# Tuning a minibinder against a DUF4326 protein

The target is a DUF4326 domain-containing protein from Pseudomonadota.

Target sequence: MRDHTPSSRVQLSRAKGSRLPANTVRCDRSTLFGNPWVPGEPSGLRIPNGSLQGKMDWYPPIPMSEILTPERVVSLHADWLRTGIPFLPAGLSGTDVTRCIDALEELRTAVLERLPALRGQSFACWCKPGSPCHAVTLMEIANG

Starting binder: MKIKKLILEFEKGEIIVDFEKAAEFAQVKLIYKKDGKDLPLSAIVEIDNGKVHVLVSLNGKRVEATAEDLGNGEFRVTIYE

In silico complex, binder last:
């Protein structure tokens, strides 16, 4: 087989016997590469709960002030990784804002530190093929 | 202490943002026009335990900024381009 394949976006499967392809990293919320912004109704923002090492745990979603489309959450994720400024739910107390900013900056730093080592890898998420997915942003940053 | 107005001060001017409801944090996304160019600006200003904190991105890059409480819910944010 001729190898003309750059890194690609892979859809995760729950089918019995399915396995993650070689040279593929999960970027759903089981890993730190998960998108903190959750689309839909209700939409939300998830903050890491505890260590960024190993399997990720996240607080329950904080409701956003608006319905977030799949396109919107991809845009919010990309803007945050690039600028360091997260889009936050309305109505948070100053203390809660500080905690969200600090936790998200720790996460952003960890993600950005790990991505160069994943150059050429594929990224797997639950998103349907052809639908907007934050995996595209992760691959762009990993491949420079 | 709550935020009702931000005065975003740049080298050559200012942008005033008024909020309908006062809150302990303000989140702004706008276009700063400089020398005929449109520069996206994003900012968060927040009050936590009586202290004000500010984060600013200009043209997709994190920039230094400071915030000063002017009283009556007004804050000046100096952005160092």
């Amino acid at each position: 087989m001729r190898d003309h394949t750059p890194s690609s976006r892979v859809q995760l499967s729950r089918a019995k016997g399915s396995r993650l392809p070689a040279n593929t990293v999960r970027c759903d919320r089981s890993t730190l590469f998960g998108n903190p912004w959750v689309p839909g109704e209700p939409s939300g923002l998830r903050i890491p709960n505890g260590s960024l090492q190993g399997k990720m745990d996240w607080y329950p979603p904080i409701p956003m002030s608006e319905i977030l489309t799949p396109e919107r959450v991809v845009s919010l994720h990309a803007d945050w990784l690039r600028t360091g400024i997260p889009f936050l739910p309305a109505g948070l107390s100053g203390t809660d804002v500080t905690r969200c900013i600090d936790a998200l900056e720790e996460l952003r730093t960890a993600v950005l530190e790990r991505l160069p080592a994943l150059r050429g890898q594929s990224f797997a998420c639950w998103c349907k093929p052809g639908s907007p997915c934050h995996a595209v942003t992760l691959m762009e940053i990993a491949n420079g | 202490m709550k935020i009702k107005k931000l005065i975003l001060e740049f080298e050559k001017g200012e942008i005033i943002v008024d909020f309908e409801k006062a809150a302990e944090f303000a989140q702004v996304k706008l276009i700063y026009k400089k020398d005929g160019k449109d520069l996206p600006l994003s900012a968060i200003v927040e009050i936590d335990n009586g202290k004000v904190h500010v984060l600013v991105s200009l043209n997709g890059k994190r920039v230094e900024a400071t915030a000063e409480d002017l009283g009556n819910g007004e804050f000046r944010v100096t952005i160092y381009e």

All structures and binding effects described here are computed, not measured.

## Mutant 1

Problem: Is Glu24→Leu expected to increase the starting binder's affinity?

Solution: No, a large decrease is expected. The binder's loop residue Glu24 hydrogen-bonds to the backbone of target Gly94. Leucine's side chain cannot, which may explain why the mutant has no reliably modelled placement. The starting binder remains the current lead.

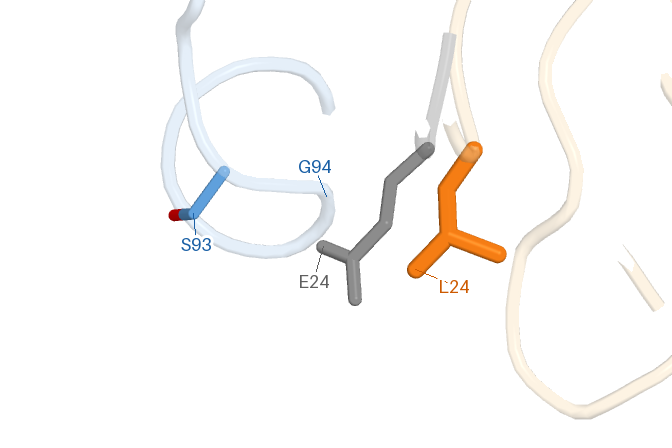
Glu24→Leu near target Ser93 and Gly94, with the old side chain gray, the new one orange and target residues blue. The close-ups each come from a single predicted structure, whose polar contacts are dashed; the description keeps to bonds found in a majority of the models.

## Mutant 2

Problem: What does Gln27→Asp + Asp48→Gln + Arg62→Met do to binding?

Solution: It severely impairs predicted binding, leaving the docking uncertain. In the current lead, Gln27 on strand 3 lies against target Phe87 and Leu88 and hydrogen-bonds to the latter's backbone. Asp48 on strand 4 bonds to target Thr95 and Thr98, while loop residue Arg62 only grazes target Thr83. Changing side-chain lengths may spoil those bonds, but no mutation is isolated.

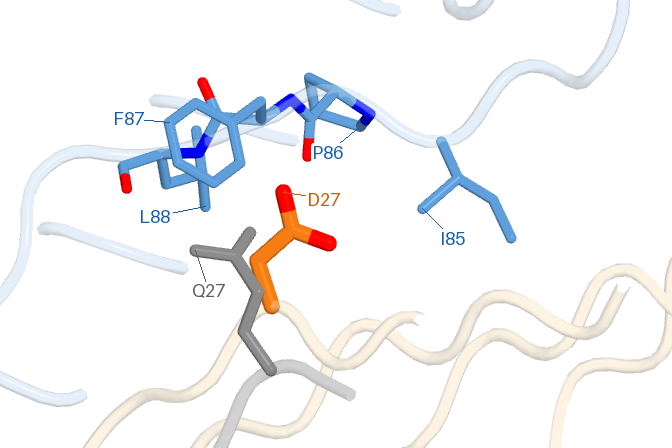
Gln27→Asp, overlaid on the earlier pose, near target Phe87 and Leu88.

## Mutant 3

Problem: After Gly60→Glu, does binding go down?

Solution: No, predicted binding rises greatly. The binder's loop glycine hardly reaches target Arg82 and Thr83, whereas glutamate rests against Arg82, whose positive charge plausibly suits it. Binder Ser42 now meets target Ile85, and binder Arg62 forms a salt bridge with target Glu105, though near the like-charged Arg108. Binder Leu55 loses target Ile101. This mutant becomes the current lead.

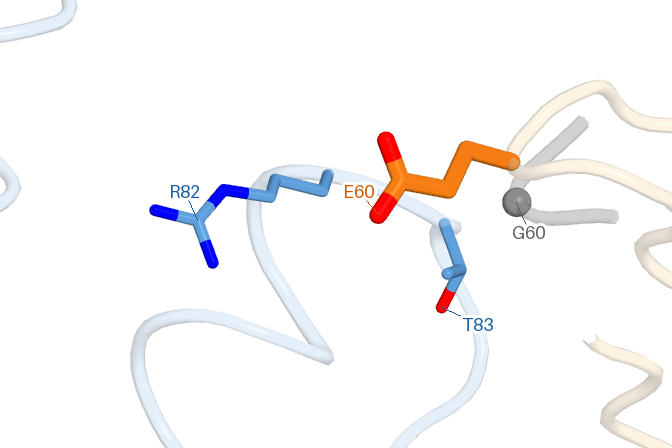
Gly60→Glu beside target Arg82 and Thr83.

## Mutant 4

Problem: How should Ile44→Leu + Ser57→Thr + Arg62→Ile compare with the current lead?

Solution: Binding is predicted to be much poorer, with no dependable docking. Ile44 on strand 4 nestles among target Ile85, Pro86, Leu88 and Ile101, and Ser57 on strand 5 touches target Thr83 and Ile85. Altered branching may fit these spots badly. Isoleucine also cannot reproduce Arg62's salt bridge or its hydrogen bonds to the target backbone at Thr83 and Gly84.

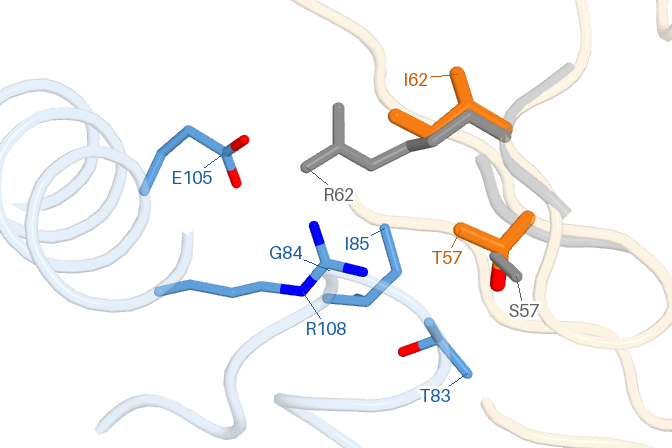
Arg62→Ile + Ser57→Thr, overlaid on the earlier pose, near target Thr83, Ile85 and Glu105.

## Mutant 5

Problem: Is Ile47→Val + Asp48→Pro + Ser57→Arg deleterious to binding?

Solution: Yes, strongly so in the prediction, and no convincing complex emerges. Binder Ile47 merely brushes target Gly94. Proline removes Asp48's hydrogen bonds to the target threonines and may distort strand 4, while arginine may crowd Ser57's place against target Thr83 and Ile85.

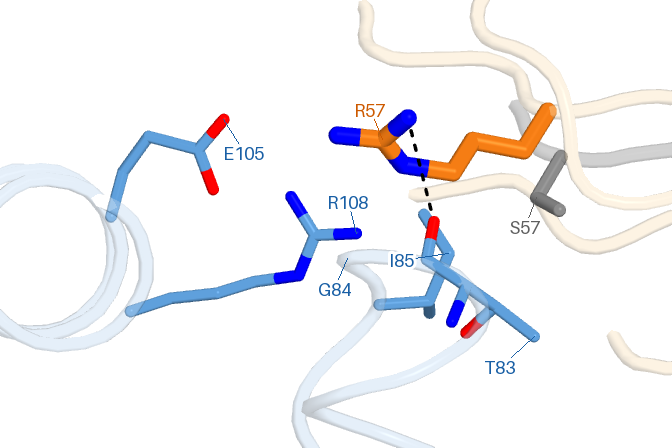
Ser57→Arg near target Thr83, Ile85 and Glu105.

## Mutant 6

Problem: Does Glu24→Gln + Ser42→Lys + Arg62→Asn make a weaker binder?

Solution: Yes, it is predicted to be far weaker, and its placement is unresolved. Asparagine gives up the salt bridge to target Glu105, and lysine puts a charge on strand 4 beside hydrophobic target Ile85. Glutamine neutralizes the side chain meeting target Ser93 and Gly94. Any of these could contribute.

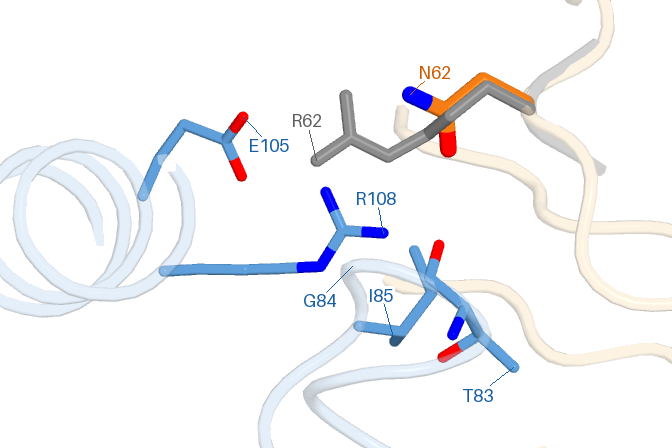
Arg62→Asn, overlaid on the earlier pose, near target Glu105 and Arg108.

## Mutant 7

Problem: Is Leu41→Val + Glu46→Ser + Glu64→Lys expected to increase affinity?

Solution: Yes, an increase is expected. On strand 4, Glu46 touches target Val97 and hydrogen-bonds to target Thr98; serine keeps only the Val97 contact. Binder positions 41 and 64 make no lasting contact before or after. Holding an acid against this surface may cost more than its bonds repay, though the credit cannot be divided. All three mutations enter the current lead.

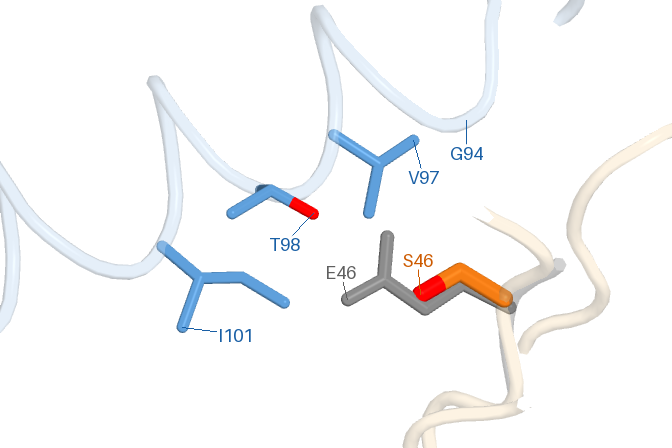
Glu46→Ser facing target Val97 and Thr98.

## Mutant 8

Problem: What effect does Glu20→Pro + Ser46→Tyr + Asp69→Pro have on binding?

Solution: It leaves predicted binding about unchanged. Tyrosine reaches beyond target Val97 to Thr98 and Ile101, and binder Leu55 regains Ile101. Other contacts lapse, including binder Ile44's with target Leu88, perhaps cancelling the gain. Neither proline site engages the target. The mutations are not kept.

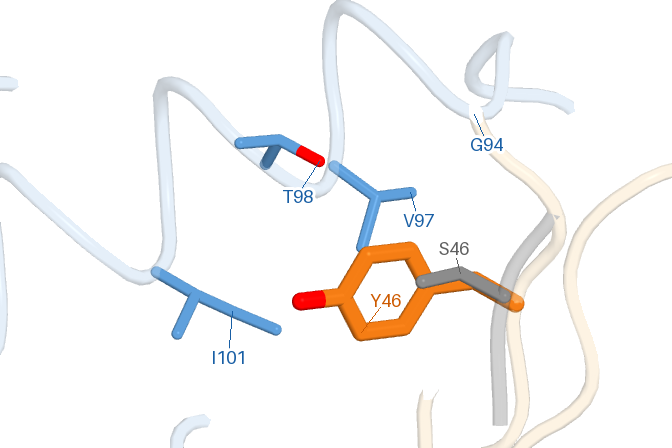
Ser46→Tyr facing target Val97, Thr98 and Ile101.

## Mutant 9

Problem: Does binding fall after Arg62→Trp?

Solution: No, computed binding stays roughly level. Tryptophan replaces the salt bridge with packing against target Gly84 and Glu105 and a hydrogen bond to the backbone of target Thr83. It also removes a positive charge near target Arg108. The trade appears even, and Arg62 stays.

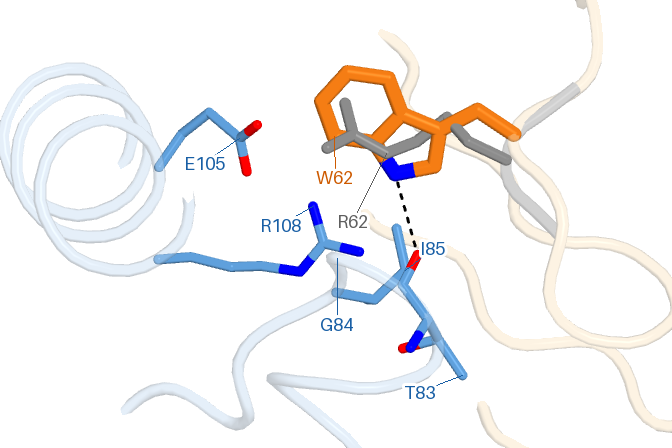
Arg62→Trp near target Thr83, Gly84 and Glu105.

## Mutant 10

Problem: What is expected of Lys21→Glu relative to the current lead?

Solution: Comparable binding is expected. Neither residue at this binder loop position consistently touches the target, which probably explains why reversing the charge matters little. Lys21 stays.

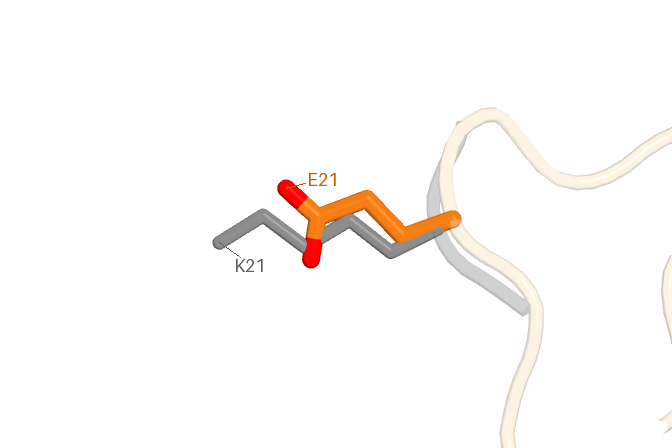
Lys21→Glu, with no target residue close enough to draw.

## Mutant 11

Problem: Is Glu24→Asn + Phe25→Lys + Ser46→Val harmful to binding?

Solution: Yes, the predicted harm is large. Phe25 on strand 3 covers target Leu88, Ala90, Gly91, Leu92 and Val97, a nonpolar patch presumably ill suited to a charge. Lysine touches only target Phe87 and Leu88. Binder positions 24 and 46 disengage, and Gln27 loses its packing and hydrogen bond.

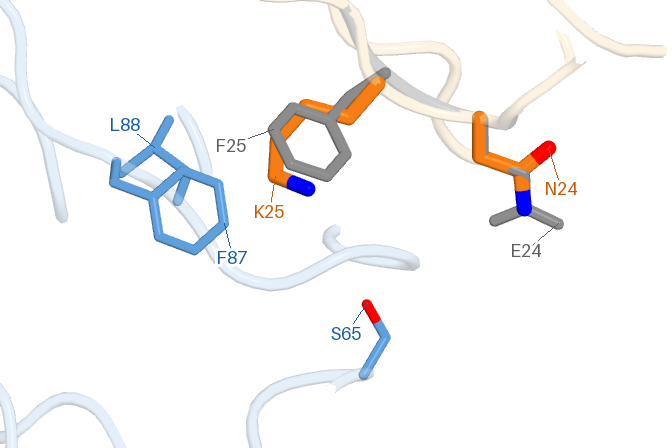
Phe25→Lys + Glu24→Asn near target Phe87 and Leu88, with the old binder overlaid on the new pose.

## Mutant 12

Problem: Does Ser42→Thr weaken the binder?

Solution: No, modelled binding is essentially unchanged. Both small side chains rest on target Ile85, so the extra methyl seems tolerated. Binder Leu55 gains target Ile101 while binder Glu60 loses target Thr83. Ser42 stays.

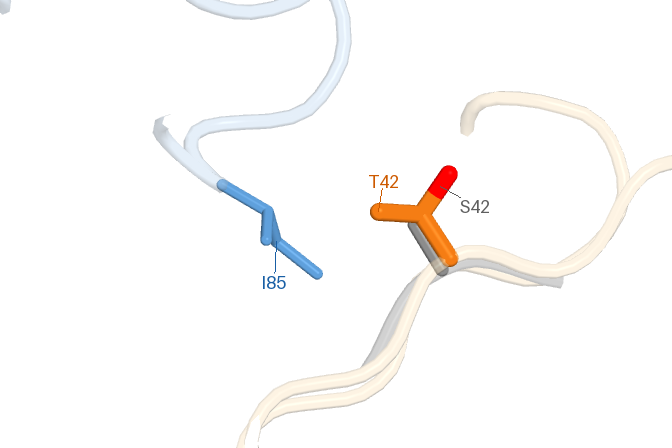
Ser42→Thr beside target Ile85.

## Mutant 13

Problem: Should Glu24→Leu + Asp48→Leu + Glu60→Arg raise affinity?

Solution: No, a steep drop is expected. Leu48 still touches target Gly94 and Thr95 but cannot hydrogen-bond to the threonines. Leu24 loses target Ser93 and Gly94, and Arg60 scarcely reaches target Arg82, possibly through repulsion. Glu24→Leu was damaging alone in mutant 1, so it may account for much of this.

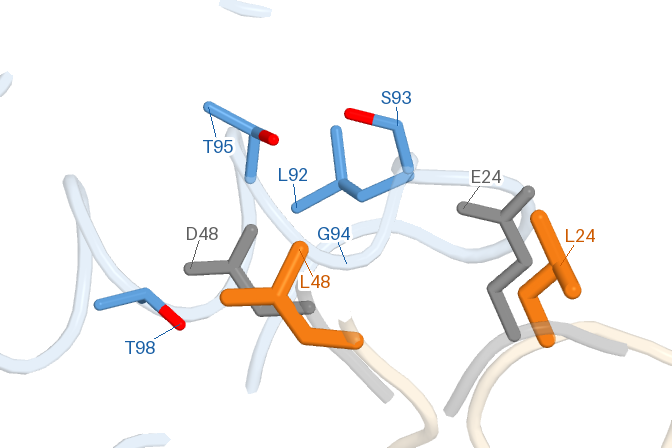
Asp48→Leu + Glu24→Leu near target Ser93, Gly94, Thr95 and Thr98.

## Mutant 14

Problem: How does Glu24→Asn + Gln27→Ile + Lys29→Arg affect binding?

Solution: It greatly impairs predicted binding. Asn24 and Ile27 lose the hydrogen bonds to the target backbone. Arginine, although positive, fails to keep the salt bridge from Lys29 on strand 3 to target Asp79. Binder Phe25 also slips off target Leu88, Ala90 and Leu92. New contacts, including a bond from binder Ser46 to target Thr98, apparently cannot compensate.

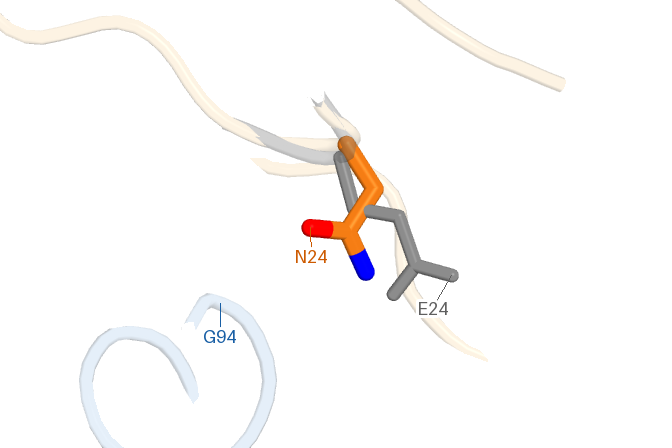
Glu24→Asn near target Gly94, with the old binder overlaid on the new pose.

## Mutant 15

Problem: With Phe25→Leu + Gln27→Tyr + Ser42→Leu, does binding decline?

Solution: Yes, predicted binding falls sharply. Leu25 retains only target Leu88 and Val97. Tyr27 lies along target Ile85, Pro86 and Phe87 without glutamine's bond to the Leu88 backbone. Leu42 adds target Asp79 and Thr83, but extra packing there seems a poor substitute for the lost interactions.

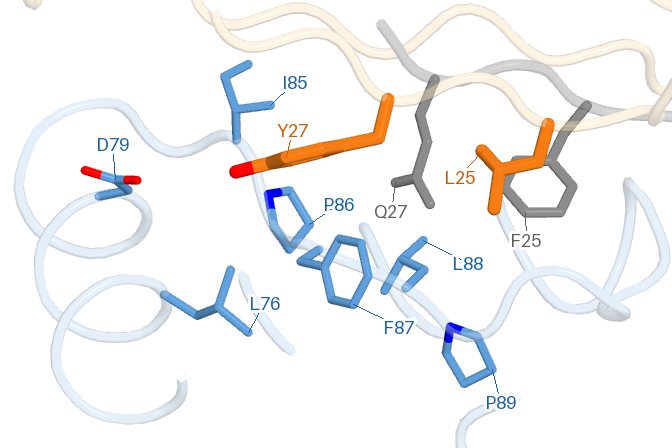
Phe25→Leu + Gln27→Tyr near target Ile85, Pro86, Phe87 and Leu88.

## Mutant 16

Problem: How is Lys29→Asn + Leu55→Trp + Ser57→Thr likely to fare against the current lead?

Solution: Much poorer binding is predicted. Asn29 forfeits the salt bridge to target Asp79. On strand 5, Trp55 meets target Ile101 instead of Ile85, and Thr57 keeps target Thr83 but also leaves Ile85. Both the lost charge pair and the thinner cover on Ile85 may matter.

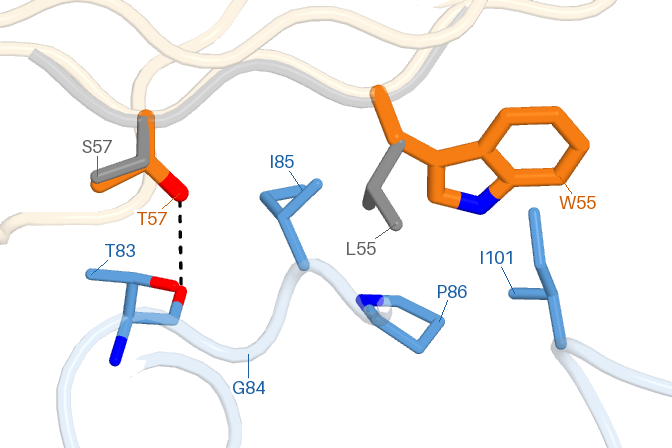
Leu55→Trp + Ser57→Thr near target Thr83, Ile85 and Ile101.

## Mutant 17

Problem: Is Ile44→Phe + Leu55→Tyr + Ser57→Gln detrimental to binding?

Solution: Yes, a major loss is computed, with no trustworthy bound arrangement. All three original binder residues touch target Ile85. Enlarging them together probably overfills that part of the interface.

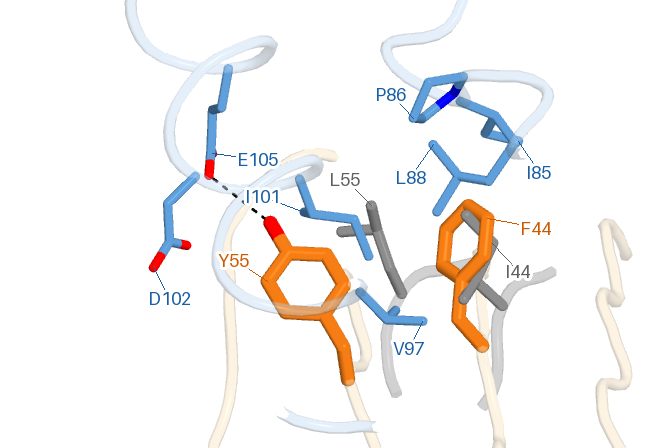
Ile44→Phe + Leu55→Tyr near target Ile85, Leu88 and Ile101.

## Mutant 18

Problem: Does Ser46→Asp give a weaker binder?

Solution: Yes, it is predicted to be weaker. Aspartate keeps target Val97 and adds a hydrogen bond to target Thr98, so contacts alone do not explain the loss. Together with mutant 7, this suggests that stripping water from an acid here is costly. Ser46 stays.

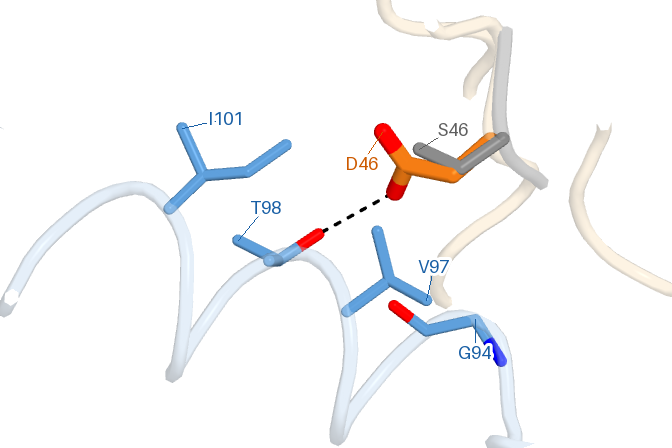
Ser46→Asp facing target Val97 and Thr98.

## Mutant 19

Problem: Is Asp18→Glu + Asn49→Lys + Val54→Pro expected to raise affinity?

Solution: Yes, a rise is expected. These binder positions, on strand 2, a loop and strand 5 respectively, make no persistent target contact before or after. Neighboring Leu55 gains target Ile101, but it also did so in mutants that did not improve, so the cause is unclear. All three mutations are kept.

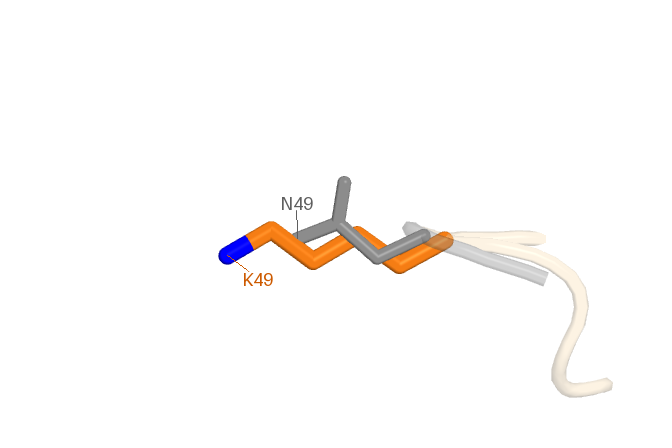
Asn49→Lys, with no target residue close enough to draw.

## The final design and what the target wants

Mutant 19 is the best design overall, with a confidently modelled interface and far better predicted binding than the start. It carries Asp18→Glu + Leu41→Val + Glu46→Ser + Asn49→Lys + Val54→Pro + Gly60→Glu + Glu64→Lys.

Final binder: MKIKKLILEFEKGEIIVEFEKAAEFAQVKLIYKKDGKDLPVSAIVSIDKGKVHPLVSLNEKRVKATAEDLGNGEFRVTIYE

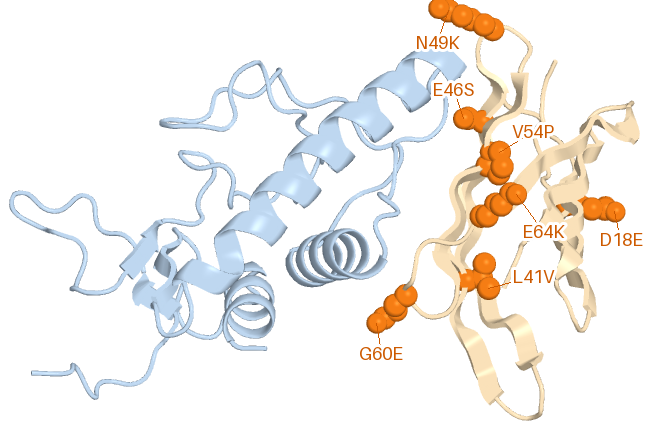
The final complex, with the target pale blue, the binder pale orange and side chains that differ from the start as orange spheres.

The predictions favor a hydrophobic center: aromatic Phe25 over target Leu88, Ala90, Leu92 and Val97, with aliphatic Ile44 and Leu55 against target Ile85 and Ile101. Small binder residues flank it, with serine or threonine at 42 and serine at 46 and 57.

Around this center, they favor matched polar groups. Binder Glu24 and Gln27 bond to the target backbone, Asp48 to target Thr95 and Thr98, and Lys29 pairs with target Asp79. Glu60, beside target Arg82, gives the only large gain from a single mutation. Binder position 62 accepts arginine or tryptophan near target Glu105.

Single mutations argue against leucine at 24 and aspartate at 46. Less certainly, since they rest on combined mutations, the predictions also discourage replacing the Phe25 ring, enlarging positions 44, 55 and 57 together, and trading the polar interactions at 27, 29 and 48 for bulk.